User: The target is a MoaD-related protein from Thermoplasma, with this sequence: MRCVQMDVTVKYFAYYRERVGKDSEKIQLDQGKRISDLIDMLMARYPGIFNEKNLFVARNYRYADRGEALSDGDVVAIMPHVSGG

The starting minibinder is: NLSKKALKEMLNEQIKLFDKVVSYSSKELRKKYEDLKKKVKKGASEDLLREANKLMIDILDEILTKGDKEAKKAAKKAENEYIKILEKYKNQ

Structure prediction before any mutation:
């Protein structure tokens, strides 16, 4: 392996859960990747489901900025903004 | 990093929300909620907030998976309220 990999668990909320068809999923990334990188991967993997402007993210059960770095074992909750987010 | 005051306020808001939905959940999750309430009475912490957030997610997920129509409707409403709580405290 040329890069050290990390695993994060993505948990999908509300209509994201329904549209993706999963409660959660494990995603592998290179070390050093950020929440924004994860979002880009998910949007590519599930086109038409995620709206970047209506997306709300919690990392390890706390609100997280998209610029935050990910760590191995992180739990990332992906939520839509409610009522006109 | 939430202040001690904000941690307590957020936990109290979550308790009000738990009380609206926990009866639709399994006996196991209801017991975990009772244990959580005892810990909150002793004091607020970042670790306890993470425990509360995890438990809320587990309860909502179980109801949205296994619940009847009434329970699922209550869980969807509670999920929206939960997201609002998280958003309210995002920059504290």
């Amino acid at each position: 392996m040329r890069c050290v990999q990390m695993d994060v668990t993505v948990k999908y909320f509300a209509y994201y859960r329904e549209r993706v068809g999963k409660d959660s999923e494990k995603i592998q990334l290179d070390q050093g990747k950020r929440i924004s990188d994860l979002i880009d991967m998910l949007m590519a993997r599930y086109p038409g489901i995620f709206n970047e402007k209506n997306l709300f993210v919690a990392r390890n059960y706390r609100y997280a900025d998209r610029g935050e770095a990910l760590s191995d074992g992180d739990v990332v909750a992906i939520m839509p903004h409610v009522s006109g987010g | 990093n939430l202040s001690k005051k904000a941690l307590k306020e957020m936990l109290n808001e979550q308790i009000k929300l738990f009380d609206k939905v926990v009866s639709y959940s399994s006996k196991e999750l209801r017991k975990k909620y009772e244990d959580l309430k005892k810990k909150v009475k002793k004091g607020a912490s970042e670790d306890l907030l993470r425990e509360a957030n995890k438990l809320m997610i587990d309860i909502l997920d179980e109801i949205l998976t296994k619940g009847d129509k009434e329970a699922k409707k209550a869980a969807k409403k509670a999920e929206n309220e939960y997201i609002k709580i998280l958003e309210k405290y995002k920059n504290q």

Model: All structures and binding outcomes here are computed predictions, not laboratory measurements.

User: The first mutant combines Leu11Ile and Tyr24Phe in binder helix 1, where neither original residue steadily touches the target. Do they hurt binding?

Model: No, predicted binding is essentially unchanged. The new residues also stay out of the interface, and the starting design is kept.

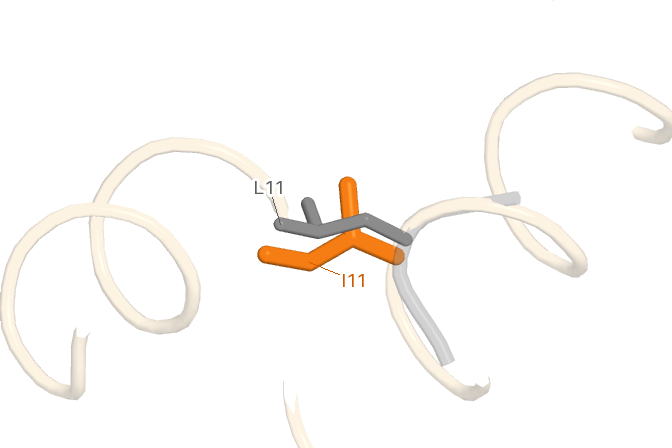
Leu11Ile is shown with the old side chain gray and the new one orange; target residues, blue in close-ups, are too distant to appear. These views use one predicted model apiece and draw its polar contacts as dashes; a bond that most other predictions lack is treated as absent in the text.

User: In helix 4, Lys84 rests against target Val82, while Glu87 touches target Phe56 and hydrogen-bonds to His81. If Lys84Ala and Glu87Gln were the only differences, would binding remain the same?

Model: No, it is predicted to increase, making this the best design so far. Ala84 only grazes target Val82, while Gln87 keeps the glutamate's contacts, packs against Val82 and hydrogen-bonds to its backbone. Binder Arg50 also meets target Tyr61. Unlike glutamate, glutamine can donate a hydrogen bond, which may explain the gain, though neither substitution is tested alone.

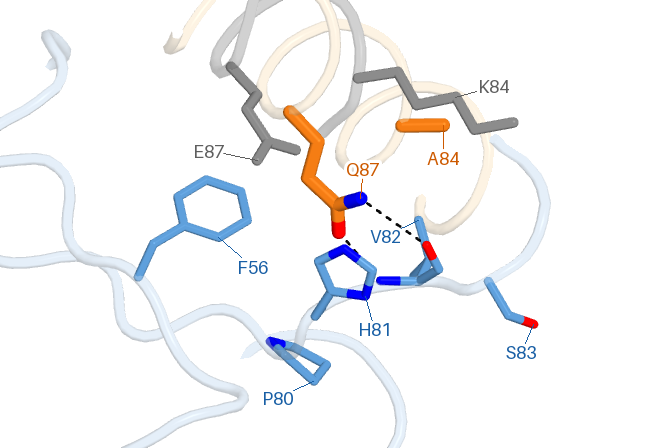
Glu87Gln and Lys84Ala are shown with target Phe56, His81 and Val82.

User: Binder Glu79 touches target Phe13, hydrogen-bonds to the Ala14 backbone and forms a salt bridge with Arg17. Binder Leu86 contacts target Phe56 and Met79. Do Glu79Met and Leu86Val leave binding unchanged?

Model: No, predicted binding goes down, so both are dropped. The binder shifts, with its new methionine against target Phe13, Ala14, Met79 and Pro80, and its valine against Phe56 and Tyr63. Binder Asp61 and Thr65 now engage target Arg17, but perhaps cannot make up for the glutamate's lost polar anchoring.

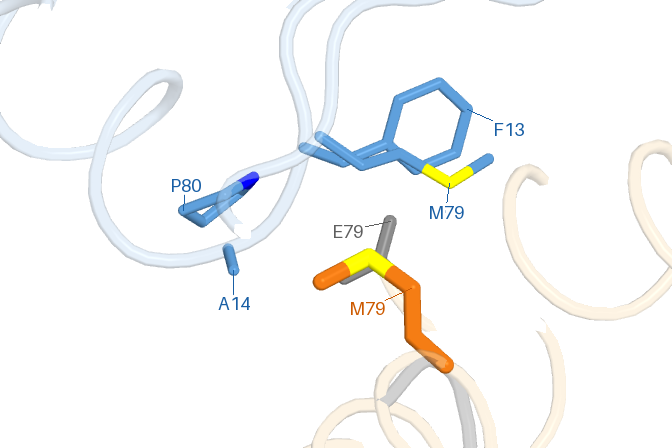
Glu79Met is shown with target Phe13, Ala14, Met79 and Pro80, with the old binder overlaid on the new pose.

User: Binder Ile83 sits among target Phe56, Met79, Pro80 and Val82. Would the Ile83Trp mutant outcompete the best design so far?

Model: No, it is predicted to lose by a wide margin, so isoleucine stays. The mutant cannot be placed reliably on the target. Tryptophan is probably too bulky for this hydrophobic patch.

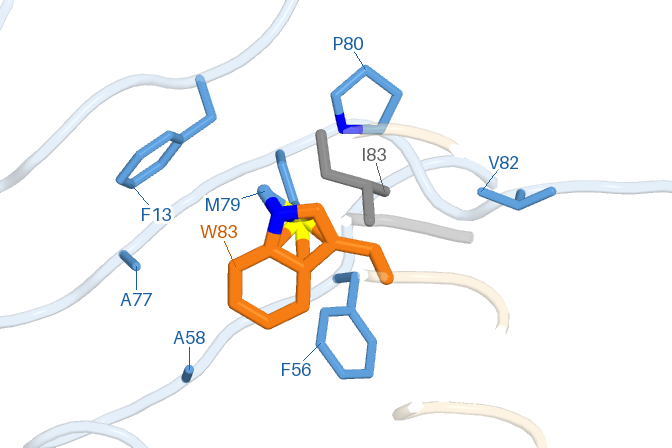
Ile83Trp is shown with target Phe13, Phe56, Met79, Pro80 and Val82.

User: In helix 3, Asn53 touches target Tyr61 and hydrogen-bonds to its backbone, while binder Leu86 contacts target Phe56 and Met79. Is Asn53Tyr with Leu86Val predicted to strengthen or weaken binding?

Model: Neither; predicted binding stays about the same, and the pair is not kept. Tyr53 lies against target Asn60, Tyr61 and Val75, hydrogen-bonding to the Asn60 and Val75 backbones. Val86 touches target Phe56 and Arg62. Target Tyr61 gains binder Glu46 as a partner but loses Lys54 and Ile57, so the changes may cancel.

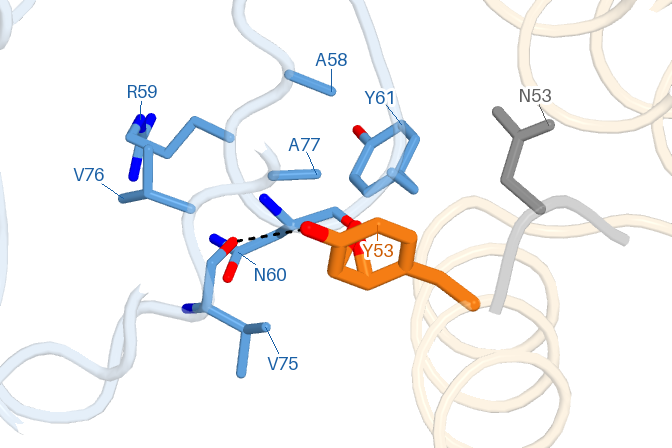
Asn53Tyr is shown with target Asn60, Tyr61 and Val75.

User: In helix 4, Asn80 brushes target Ala14 and Val82, while Gln87 touches target Phe56 and hydrogen-bonds to His81 and Val82. Do Asn80Ser and Gln87Lys hurt binding?

Model: Yes, they hurt predicted binding and are discarded. No dependable bound structure emerges. Lysine may be unable to reproduce the amide's hydrogen bonds, although the serine could also contribute.

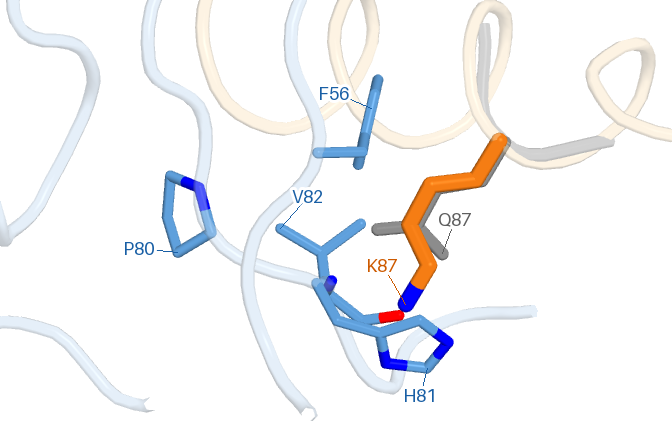
Gln87Lys is overlaid on the earlier design's pose beside target Phe56, Pro80, His81 and Val82.

User: Lys54 in helix 3 leans on target Tyr61, and binder Ile83 on target Phe56, Met79, Pro80 and Val82. With only Lys54Ile and Ile83Val changed, would binding remain the same?

Model: No, it is expected to decrease, so neither is retained. Ile54 still meets target Tyr61, though binder Arg50 no longer does. Val83 reaches only target Met79 and Val82, suggesting that the shorter side chain underfills the patch.

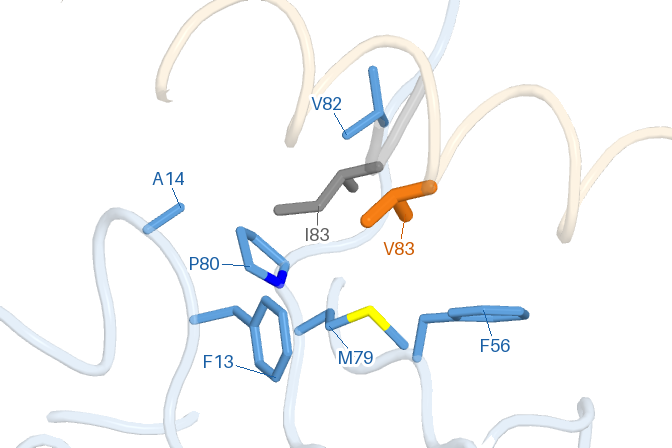
Ile83Val is shown with target Phe56, Met79, Pro80 and Val82.

User: Lys90, in the binder's terminal loop, touches target Tyr63. Does pairing Lys90Ile with Ile83Val, in that same hydrophobic patch, leave binding unchanged?

Model: No, computed binding goes down, and the pair is dropped. Ile90 contacts target Phe56 and Tyr63, while Val83 keeps target Phe56, Met79 and Pro80 but loses Val82. Both Val83 mutants lose some packing there, which implicates valine without isolating it.

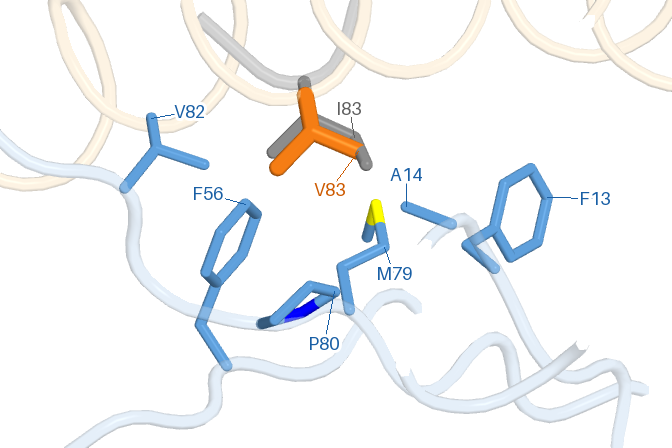
Ile83Val is shown amid target Phe13, Phe56, Met79, Pro80 and Val82.

User: Arg30 in helix 2 has no lasting target contact. Would the Arg30Gln mutant outcompete the best design so far?

Model: Yes, the prediction suggests it would, and it becomes the best design so far. Gln30 makes no steady contact either. Binder Arg50 loses its packing against target Tyr61, as does binder Ile57 against target Lys11. The contacts do not explain the improvement.

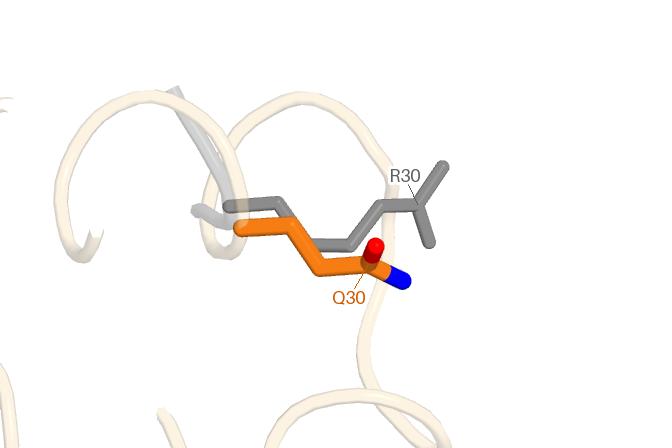
Arg30Gln is shown with no target residue near enough to draw.

User: The binder's terminal Asn1 grazes target Arg62, and its Ala84 now rests on target Val82. Is Asn1His with Ala84Met predicted to strengthen or weaken binding?

Model: It is predicted to weaken it, so neither is kept. His1 has no steady contact, and Met84 still touches target Val82. Binder Arg50 regains target Tyr61, but binder Gln87 loses its hydrogen bond to target His81. The larger methionine may disturb that neighboring interaction.

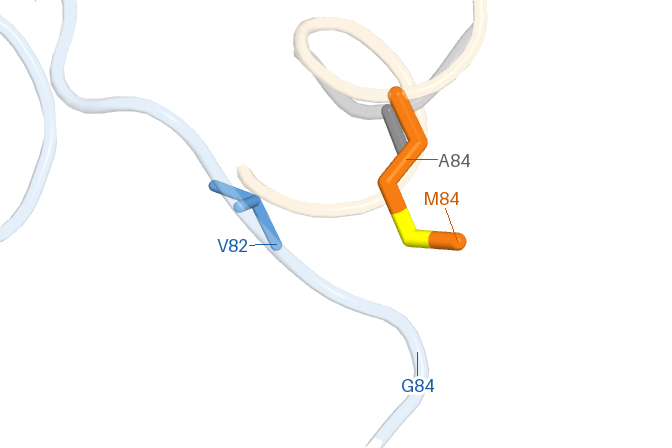
Ala84Met is shown with target Val82 and Gly84.

User: Asp19 in helix 1 lies outside the interface, while binder Gln87 engages target Phe56, His81 and Val82. Do Asp19Glu and Gln87Lys hurt binding?

Model: Yes, predicted binding falls sharply, and both are rejected. The bound arrangement is too uncertain to describe. With both Lys87 mutants faring poorly, replacing the glutamine is the likely common cause.

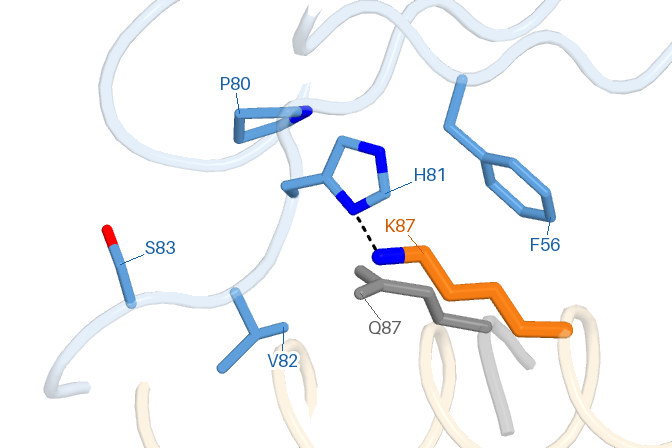
Gln87Lys is shown with target Phe56, His81 and Val82.

User: Ile57 in helix 3 contacts target Phe13 and Tyr61, and binder Ile83 currently contacts target Met79 and Val82. If Ile57Phe and Ile83Tyr were the only differences, would binding remain the same?

Model: No, it is predicted to decrease greatly, so the mutant is set aside. It has no trustworthy placement on the target. Given the tryptophan result, crowding at binder position 83 seems plausible, but this pair cannot separate the two effects.

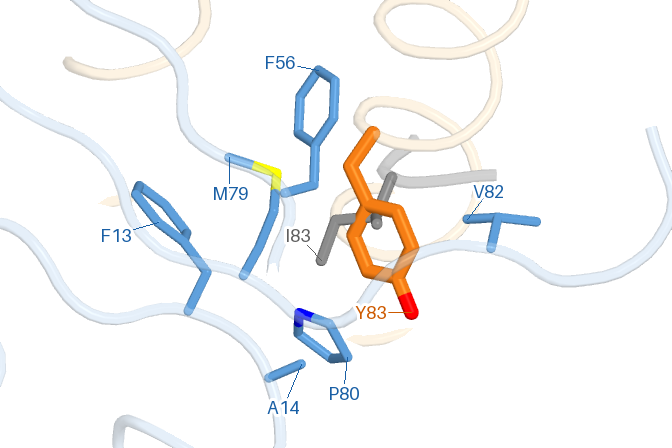
Ile83Tyr is shown with target Phe13, Phe56, Met79 and Val82.

User: Tyr33 in helix 2 makes no steady target contact, while binder Ile57 lies against target Phe13 and Tyr61. Do Tyr33Phe and Ile57Met leave binding unchanged?

Model: No, modelled binding goes up, and both carry forward. Phe33 remains off the interface, Met57 touches the same two rings, and binder Arg50 packs against target Tyr61 again. Flexible methionine may fit those rings better, though Phe33 could help indirectly.

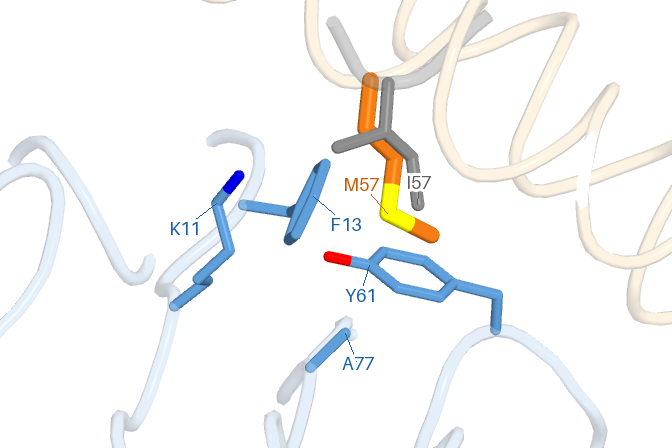
Ile57Met is shown with target Lys11, Phe13, Tyr61 and Ala77.

User: Binder Met57 touches target Phe13 and Tyr61, and Asp61, one helical turn along, forms a salt bridge with target Lys11. Would a mutant with Met57Phe and Asp61Ala outcompete the best design so far?

Model: Yes, it is predicted to, and it takes over as the best design so far. Phe57 keeps both aromatic partners and adds target Ala77 and Met79, while binder Ile83 gains target Phe13. Ala61 has no steady contact, so broader hydrophobic packing may outweigh the lost salt bridge. This also points toward Tyr83 as the problem in the earlier Phe57 mutant.

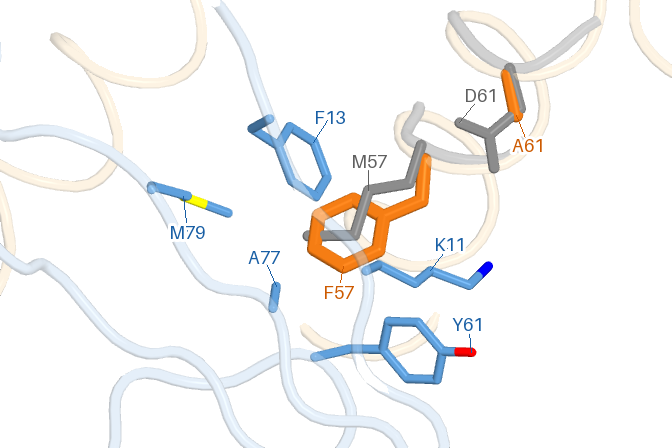
Met57Phe and Asp61Ala are shown with target Lys11, Phe13, Tyr61, Ala77 and Met79.

User: Glu46 in helix 3 currently has no stable target contact, while binder Glu79 engages target Phe13, Ala14 and Arg17. Is Glu46Arg with Glu79Met predicted to strengthen or weaken binding?

Model: It is predicted to weaken it greatly, and both are dropped. Arg46 makes no steady contact. The binder shifts, its methionine touching target Phe13, Met79 and Pro80 without the glutamate's salt bridge or backbone hydrogen bond. Both Glu79Met mutants move, suggesting that glutamate holds the binder in register.

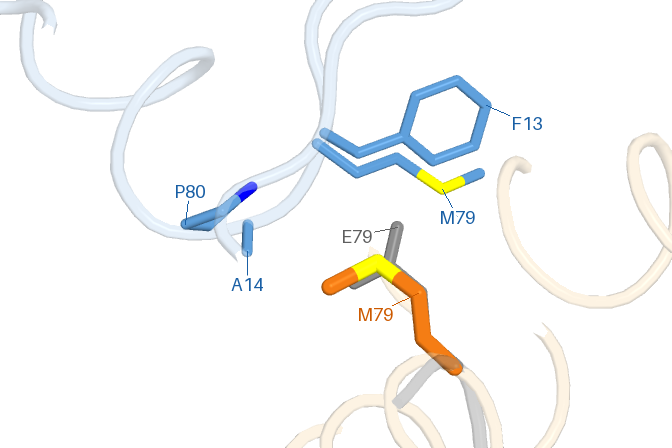
Glu79Met is shown beside target Phe13, Ala14, Met79 and Pro80, with the old binder superimposed on the new pose.

User: Tyr89 in helix 4 has no persistent target contact. Does Tyr89Phe hurt binding?

Model: No, predicted binding is essentially unchanged, and tyrosine stays. Phe89 also lacks steady contact, so the hydroxyl probably matters little to the interface.

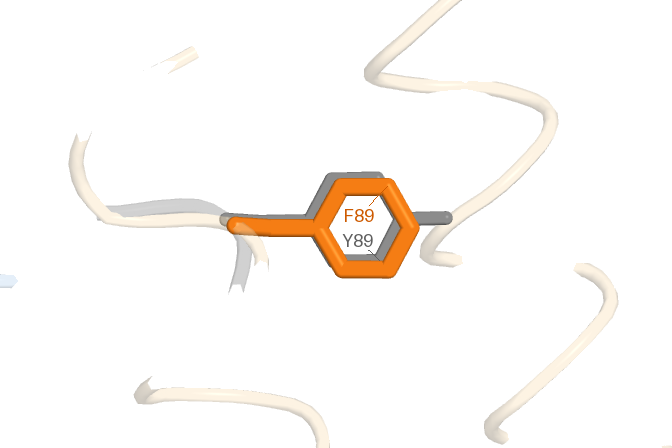
Tyr89Phe is shown with no target residue close enough to appear.

User: Which design is best overall?

Model: It carries Arg30Gln, Tyr33Phe, Ile57Phe, Asp61Ala, Lys84Ala and Glu87Gln, and is predicted to bind far better than the start, with a confidently modelled interface: NLSKKALKEMLNEQIKLFDKVVSYSSKELQKKFEDLKKKVKKGASEDLLREANKLMFDILAEILTKGDKEAKKAAKKAENEYIAILQKYKNQ

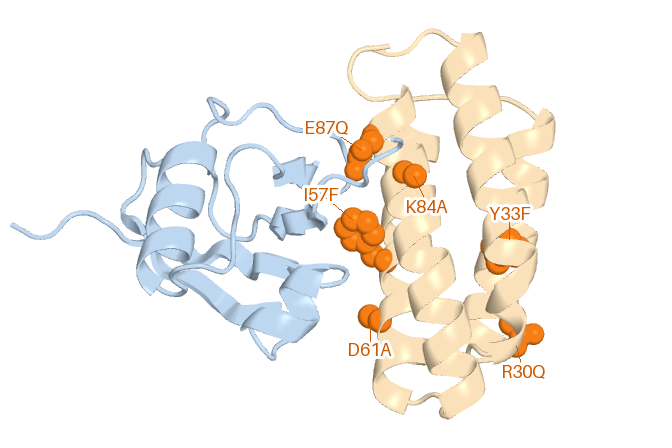
The final complex shows the target in pale blue and the binder in pale orange, with side chains that differ from the start as orange spheres.

User: What does this target want from a binder?

Model: The predictions favor a hydrophobic center on helices 3 and 4. Phenylalanine at binder position 57 spans target Phe13, Tyr61, Ala77 and Met79. Isoleucine at 83 fits against target Phe13, Met79 and Val82, and leucine at 86 covers target Phe56 and Met79, although valine there can be tolerated.

Around that center, they favor polar anchors: glutamate at binder position 79 for target Arg17 and the Ala14 backbone, and glutamine at 87 for target His81 and the Val82 backbone, with a small residue nearby at 84. Binder Arg50, Asn53 and Lys54 surround target Tyr61, binder Lys76 pairs with target Glu18, and binder Lys90 rests on target Phe56 and Tyr63.

They argue against large aromatics or the shorter valine at binder position 83, lysine at 87, and methionine at 79 or 84, though all of these except Ile83Trp are inferred from paired substitutions.